Substitutions in a minibinder designed against a YCII-related protein

The target was a YCII-related domain-containing protein from Nitrobacteraceae, and the sequence used may represent one domain of it. Its binding site spanned a helical surface, neighbouring strands and an acidic loop.

Target sequence: MLTVVRCLYRPGGADARLSIRDVHLEYMIANRNSLEQGGALMDEDGTVKGMFLILRGNRAEVDSLMANEPYTRAGLFEATTIECFDRFVPHADPRFLEKLLIAAREWIAMNLRNTCSRV

Starting sequence of the 88-residue minibinder: GEPTPEEVEKAFDKQYKATEEYVEKHKKAKSKKEKYAVLIEFHKKMRPKFKKSFKAYRYLEERGKVSPKLAQKKAELMEARKLLGDGF

Predicted structure:
């Protein structure tokens, strides 16, 4: 199970995080087995405005991990969204999207287009 | 005036050098309080410069005037900035 977490800093929060960034990075390192992907959200000049994570875990496990996350505990975010995530790309099968396309075409042809006109 | 690729390249080179100098200043700071002060000084001083240079870069990029060399210098500058908190 993958879960997406998107956090946006409140005004002043990005700068305030710098005083505890070491504790935050230690936390991320300690939990690296839960980190599928992660990075900073930024505006067009590269100034950090948020944090984006894809975590291995169900919603309850991710809620617990985020409750202990140092920036969250310090109240630095004005907005946090958490959503279950089904990742299609990248995929272990390099032809995964092509297989999905073939299956979708077959389903539509069988159930919506030509199949409905028979009988 | 319209920015030129040469002006943006010069700005990125200057900003990269300044970023490296702040990385060294941060390494040499002995306490958490001093290290934090270096980071805040860096961001206060450099954000207006980054806003200006990156706006100029986007102007050139939208007009197909960014060489691979200039794009690489932007990427290298962005990578160096991560050490001083313009990152995760």
């Amino acid at each position: 199970m993958l879960t997406v977490v998107r956090c946006l800093y409140r005004p002043g929060g990005a700068d305030a995080r710098l005083s505890i960034r070491d504790v935050h990075l230690e936390y991320m390192i300690a939990n690296r087995n839960s980190l599928e992907q992660g990075g900073a959200l930024m505006d067009e000049d590269g100034t950090v405005k948020g944090m984006f994570l894809i975590l291995r875990g169900n919603r309850a496990e991710v809620d617990s991990l985020m409750a202990n996350e140092p920036y969250t505990r310090a109240g630095l975010f004005e907005a946090t969204t958490i959503e279950c995530f089904d990742r299609f790309v990248p995929h272990a099968d390099p032809r995964f999207l092509e297989k999905l396309l073939i299956a979708a075409r077959e389903w539509i042809a069988m159930n919506l287009r030509n199949t409905c006109s028979r009988v | 005036g319209e920015p030129t690729p040469e002006e943006v390249e010069k700005a990125f080179d200057k900003q990269y050098k300044a970023t490296e100098e702040y990385v060294e200043k941060h390494k040499k700071a002995k306490s958490k309080k001093e290290k934090y002060a270096v980071l805040i000084e860096f961001h206060k001083k450099m954000r207006p410069k980054f806003k200006k240079s990156f706006k100029a870069y986007r102007y050139l990029e939208e007009r197909g005037k960014v060489s691979p060399k200039l794009a690489q210098k932007k990427a290298e500058l962005m990578e160096a900035r991560k050490l001083l908190g313009d990152g995760f």

All structures were predicted, and every statement about binding rests on a computed assessment of their interfaces rather than on measurement.

In the starting model, binder helix 2 ran from target Asp15, Leu18, Ser19 and Asp22 to the acidic loop, Asp43 to Val48. Helix 3 also met this loop, while the binder's C-terminal tail reached target Arg17, Arg21 and the strands. Each mutant was made from, and compared with, the current lead, meaning the best design up to that point. All substitutions were in the binder.

The first mutant carried Glu62→Lys, at a helix 2 position with no stable target contact. Following this substitution, predicted binding was enhanced, and the mutant became the current lead. Lys62 made no stable contact either, although the salt bridge to target Asp45 passed from binder Lys51 to Arg58. A more positive binder may have suited the acidic loop, but no direct contact explained the gain.

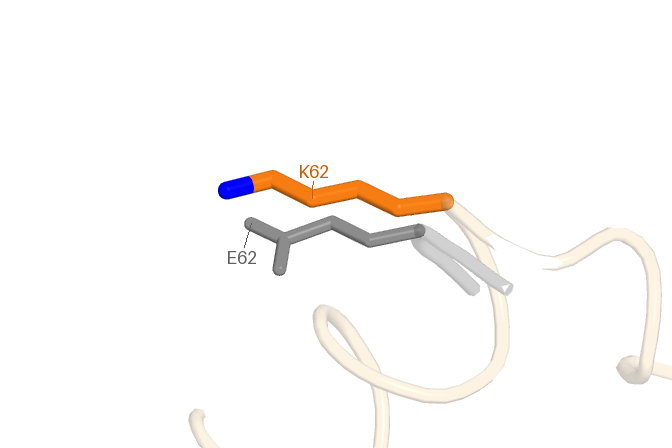
Glu62→Lys is shown with the old side chain in gray and the new one in orange; target residues, blue in close-ups, are too distant to appear here. Here and below, any dashes link polar atoms that lie close in one sampled model; the text goes by what most predictions agree on, which may be fewer bonds.

Tyr36→Lys replaced a helix 2 ring that rested against target Leu18 and Ser19. In this mutant, the modelled interaction was greatly weakened. No reliable binding arrangement emerged, so the contacts of Lys36 could not be assessed. A flexible, charged chain probably covered the leucine less well than the aromatic ring had.

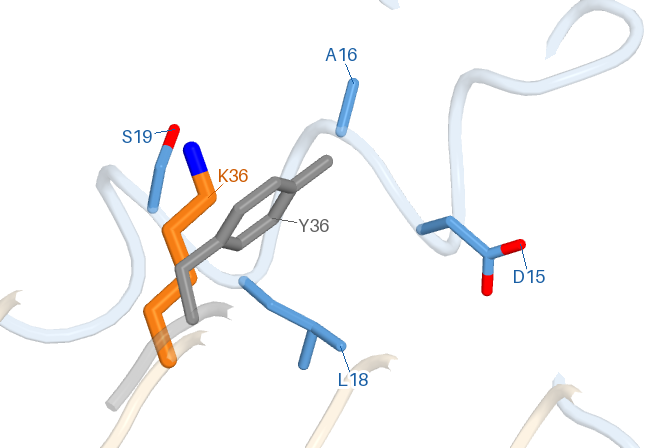
Tyr36→Lys is shown with target Asp15, Ala16, Leu18 and Ser19.

Asp86→Glu lengthened a tail residue that only grazed target Gly46, Thr47 and Val48. With it in place, the binder was predicted to bind better, and the substitution was carried forward. Glu86 packed against these residues and hydrogen-bonded to the Val48 backbone, suggesting that the extra methylene supplied useful reach. Binder Phe88 gained packing with target His24 and Ala40 while leaving Leu53, and binder Arg47 no longer lay against target Thr47.

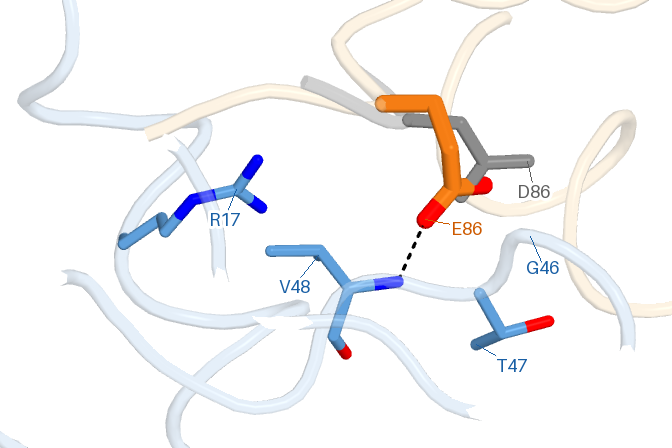
Asp86→Glu is shown with target Arg17, Gly46, Thr47 and Val48.

Tyr36→Lys/Arg58→Tyr/Glu86→Met altered the ring over target Leu18 and Ser19, the helix 2 arginine paired with target Glu44 and Asp45, and the glutamate bonded to target Val48. This mutant's computed binding fell short of the current lead's. Lys36 hydrogen-bonded to the target Ser19 backbone, Tyr58 hydrogen-bonded to Glu44 but could form no salt bridge, and Met86 only brushed the target. Lost polar contacts at the loop may have contributed, although the effects were not separable. The setback was smaller than with Tyr36→Lys alone, suggesting that its cost depended on context.

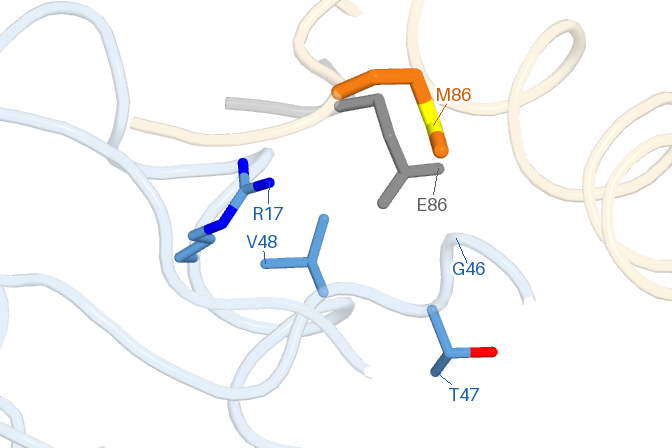
Glu86→Met is shown with target Arg17, Gly46, Thr47 and Val48.

Arg58→Asn changed only the arginine that formed salt bridges with target Glu44 and Asp45 and bonded to the Glu44 backbone. With this substitution applied, binding was expected to be reduced. Asn58 made only marginal contact with Glu44, presumably because the short, neutral amide lacked both the reach and the charge of arginine.

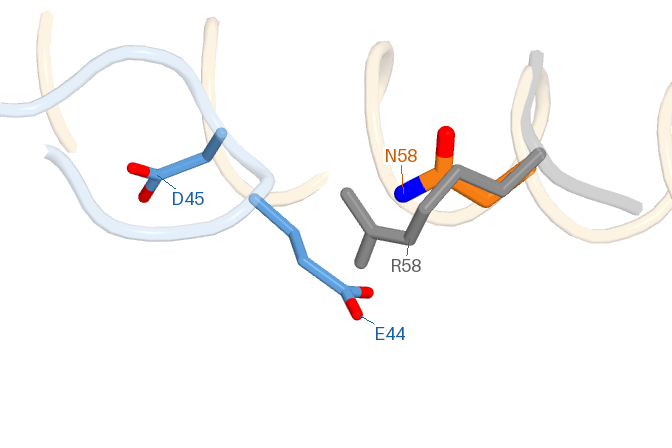
Arg58→Asn is shown with target Glu44 and Asp45.

Ile40→Arg/Arg47→Lys/Phe88→Met involved helix 2 residues that met target Asp15, through packing and a salt bridge respectively, and the terminal ring lying against target His24, Met28, Gly39, Ala40 and Met51. Following these substitutions, predicted binding was sharply reduced. The binder could not be placed with confidence. Loss of the ring from a largely nonpolar patch was one possible cause, but no substitution could be singled out.

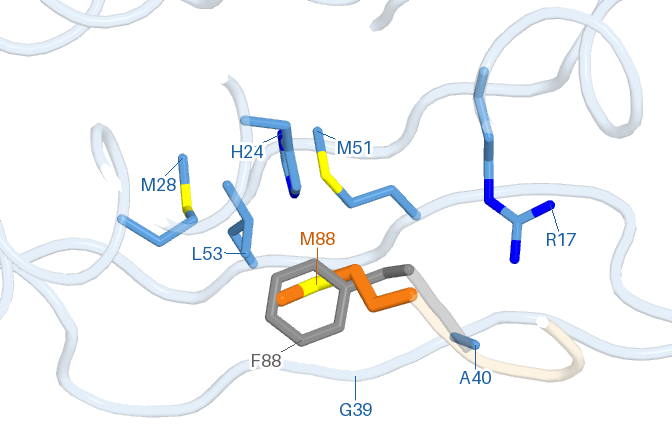
Phe88→Met is shown with target Arg17, His24, Met28, Gly39, Ala40, Met51 and Leu53.

In Leu39→Ile/Arg47→Lys/Gly85→Pro, the original helix 2 leucine touched target Leu18, the arginine paired with Asp15, and the tail glycine bonded through its backbone to Arg17. The modelled interaction of this mutant was much weaker, and no dependable complex was obtained. Proline may have restricted the tail, or the helix substitutions may have disturbed the fit. Arg47→Lys was shared with the preceding mutant but was not tested alone.

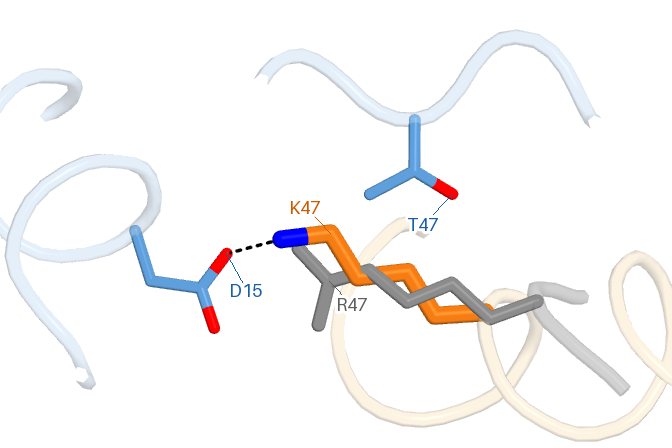
Arg47→Lys is shown with target Asp15 and Thr47.

Phe54→His/Glu86→Arg/Phe88→Tyr changed a helix 2 ring lying on target Asp45, the glutamate beside target Gly46 to Val48, and the terminal ring near target Gly39 and Met51. With these in place, the binder was predicted to bind far worse. Its position was too uncertain for contacts to be assigned. A bulky arginine or an added hydroxyl could have crowded the tail, though His54 might equally have contributed.

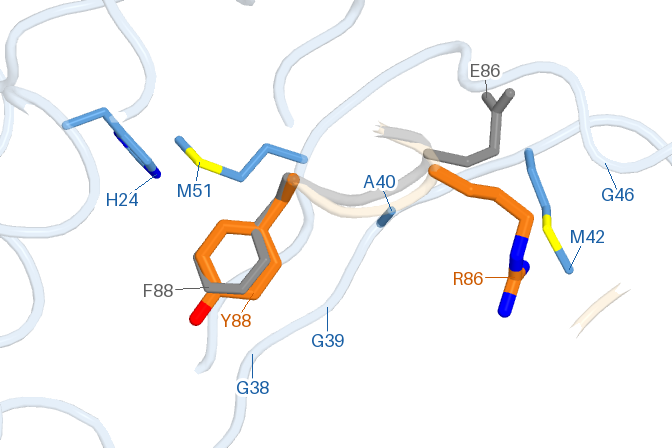
Phe88→Tyr and Glu86→Arg are shown with target His24, Gly38, Gly39, Ala40, Met42, Gly46 and Met51.

Pro5→Glu/Arg58→Asn/Glu86→Asn combined a helix 1 position lacking stable target contact with the arginine at target Glu44 and Asp45 and the glutamate at target Gly46 to Val48. This mutant outperformed the current lead in computed binding, and all three substitutions were retained. Asn86 hydrogen-bonded to the backbones of target Gly46 and Val48, Asn58 bonded to that of Glu44, and Glu5 made no lasting contact. Binder Arg47 left target Asp15 for salt bridges with Asp43 and Asp45 and a hydrogen bond to Thr47, while binder Phe88 lost its packing with Met28. An amide can both donate and accept hydrogen bonds, which plausibly suited Asn86 to the loop backbone. Because Arg58→Asn alone had been unfavorable, the gain probably arose from the other substitutions or from the combination.

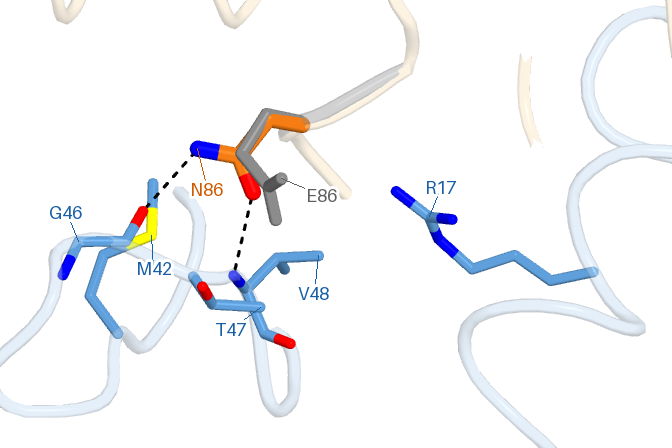
Glu86→Asn is shown with target Arg17, Met42, Gly46, Thr47 and Val48.

Lys51→Leu removed the charge from a helix 2 residue resting against target Asp45. With this substitution applied, expected binding was reduced. Leu51 still touched Asp45, but binder Arg47 lost its hydrogen bond to target Thr47. A positive charge near the acidic loop may therefore have helped even without a persistent salt bridge.

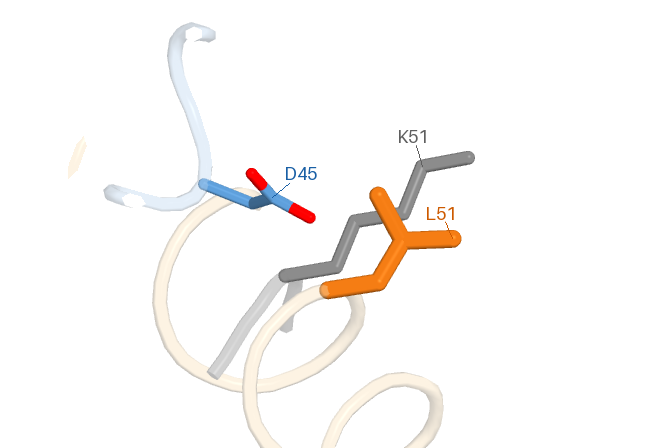
Lys51→Leu is shown with target Asp45.

Arg81→Met/Asn86→Gln/Phe88→Gln replaced a helix 3 arginine that hydrogen-bonded to target Thr47 and the backbones of Asp45 and Gly46, along with the tail's loop-binding amide and terminal ring. Following these substitutions, predicted binding fell steeply. Met81 had no stable contact, and Gln86 kept the bond to target Gly46 but not to Val48. Gln88 lay against target His24 and Met51, with its backbone bonded to Tyr71. Binder Arg47 returned from Asp43 and Asp45 to Asp15. A looser hold on the acidic loop was a likely cause.

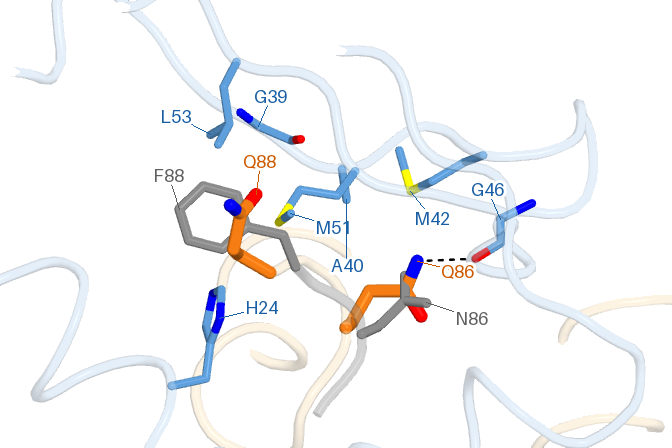
Phe88→Gln and Asn86→Gln are shown with target His24, Gly39, Ala40, Met42, Gly46, Met51 and Leu53.

Asn58→Asp put an acid in place of the amide bonded to the backbone of target Glu44. In this mutant, the modelled interaction was roughly preserved, and the current lead was kept. Asp58 scarcely reached Glu44, which suggested that the hydrogen bond contributed little in this background.

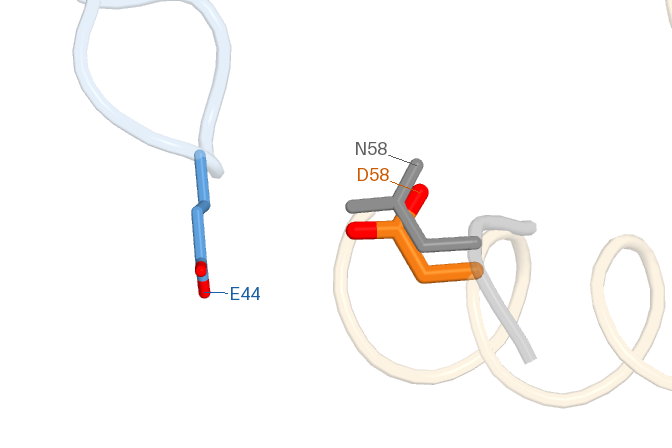
Asn58→Asp is shown with target Glu44.

Tyr36→His/Phe50→Lys/Gly87→Leu affected the ring on target Leu18 and Ser19, a helix 2 residue in slight contact with target Asp45, and a tail glycine whose backbone bonded to target Arg17. With these in place, the binder was predicted to bind much more poorly. No trustworthy arrangement was found, leaving the cause unresolved. Reduced coverage of Leu18, disturbed packing within the binder and a less flexible tail were all possible.

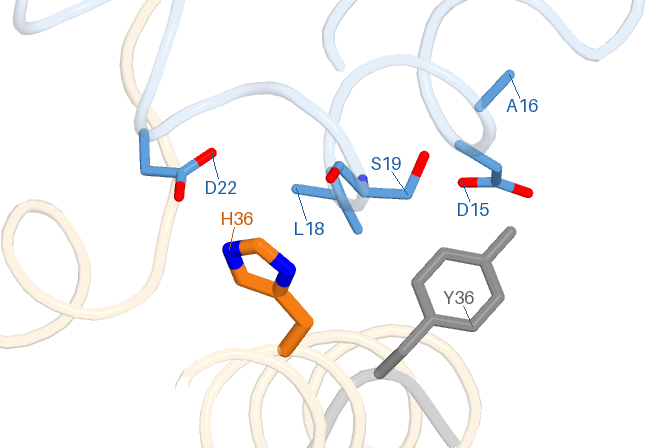
Tyr36→His is shown with target Asp15, Ala16, Leu18, Ser19 and Asp22.

Arg81→Trp exchanged the arginine bonded to target Asp45, Gly46 and Thr47 for a large aromatic residue. This mutant's computed binding lay far below that of the current lead. Trp81 made no lasting target contact, binder Arg47 lost its salt bridges to Asp43 and Asp45, and binder Ile40 came away from Asp15. The indole apparently could not reproduce the hydrogen bonding of the guanidinium group.

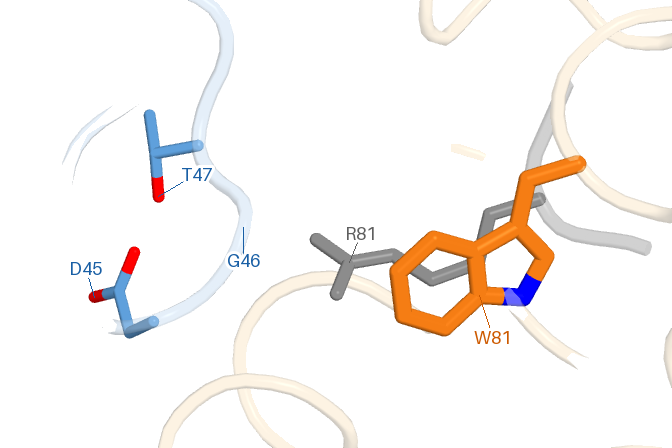
Arg81→Trp is shown with target Asp45, Gly46 and Thr47.

Asn58→Pro again replaced the helix 2 amide bonded to the target Glu44 backbone. With proline introduced, binding was expected to be reduced. Pro58 had no stable target contact. Since aspartate had given up the same hydrogen bond at little cost, distortion of the helix by proline was the more likely explanation.

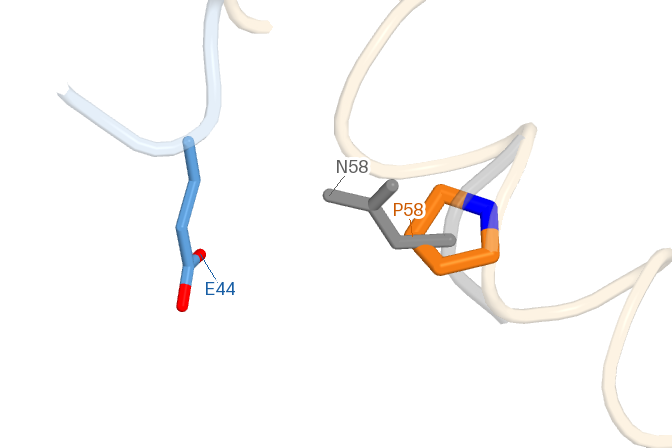
Asn58→Pro is shown with target Glu44.

Gly85→Ile added a branched side chain where the tail backbone bonded to target Arg17. Following this substitution, predicted binding was greatly reduced. That bond survived, and new contacts included a salt bridge from binder Lys51 to target Asp45. However, binder Arg47 lost its pairing with Asp43 and Asp45, and binder Ile40 its packing with Asp15. Glycine may have permitted a tail conformation on which the wider interface depended.

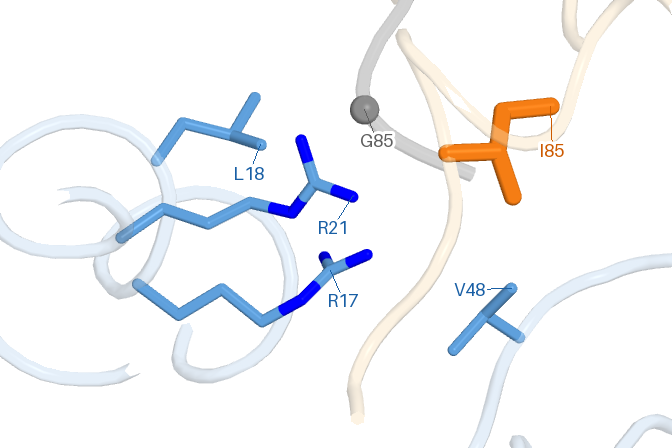
Gly85→Ile is shown with target Arg17, Leu18, Arg21 and Val48.

Arg81→Met, now on its own, replaced the arginine bonded to target Asp45, Gly46 and Thr47 with a flexible, neutral chain. In this mutant, the modelled interaction was severely weakened. Met81 held no stable contact, binder Arg47 shifted from target Asp43 and Asp45 to Asp15, and binder Ile40 lost its packing there. The resemblance to the tryptophan result pointed to lost charge and hydrogen bonding rather than bulk alone.

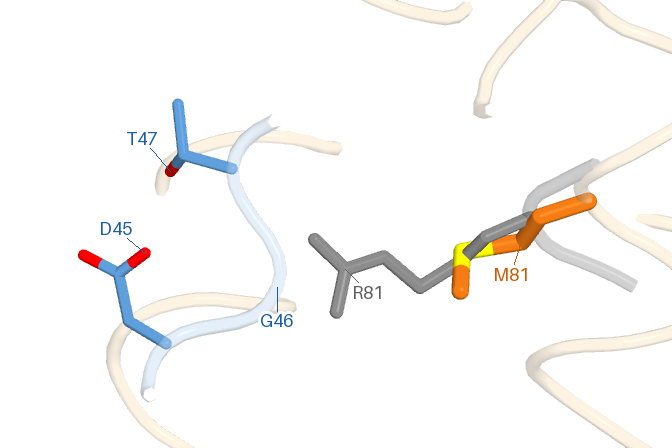
Arg81→Met is shown with target Asp45, Gly46 and Thr47.

The best design overall was the ninth mutant, which differed from the start by Pro5→Glu/Arg58→Asn/Glu62→Lys/Asp86→Asn. It was predicted to bind far better than the starting design, and its interface was modelled with confidence.

Final sequence: GEPTEEEVEKAFDKQYKATEEYVEKHKKAKSKKEKYAVLIEFHKKMRPKFKKSFKAYNYLEKRGKVSPKLAQKKAELMEARKLLGNGF

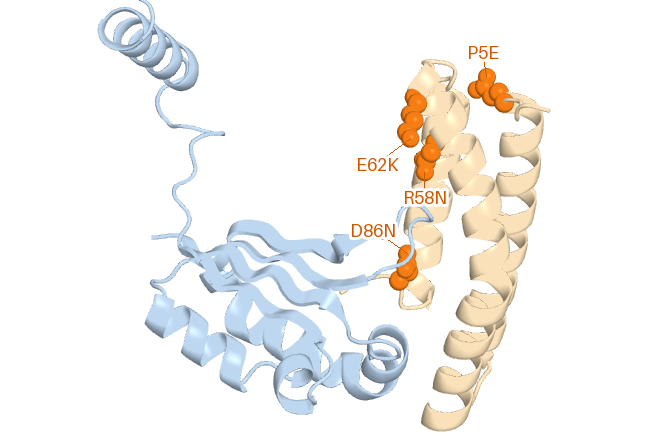
The final complex is shown with the target in pale blue, the binder in pale orange and the side chains that differ from the start as orange spheres.

Taken together, the predictions favored a binder that met the target's acidic loop with positive charge and with hydrogen bonds to its backbone. Single substitutions supported binder Arg81 most strongly, along with Lys51 and, away from direct contact, Lys62. Arg47 paired with target Asp43 and Asp45 in the best design, although it was never varied alone. Binder position 86 favored a polar side chain able to bond to the loop backbone: glutamate improved on aspartate, and asparagine was part of the best combination. Position 58 depended on context, with arginine preferred to asparagine earlier and asparagine and aspartate about equal later.

Beyond the loop, the predictions favored keeping binder Tyr36 over target Leu18 and Ser19, and Gly85 beside target Arg17. The best design also kept Gly87 at Arg17 and the aromatic Phe88 against target His24, Leu25, Gly39 and Met51, though both were varied only in combinations. The changes to avoid, according to the predictions, were nonpolar replacements for Arg81 or Lys51, lysine at position 36, proline at position 58 within helix 2, and a bulky side chain at position 85.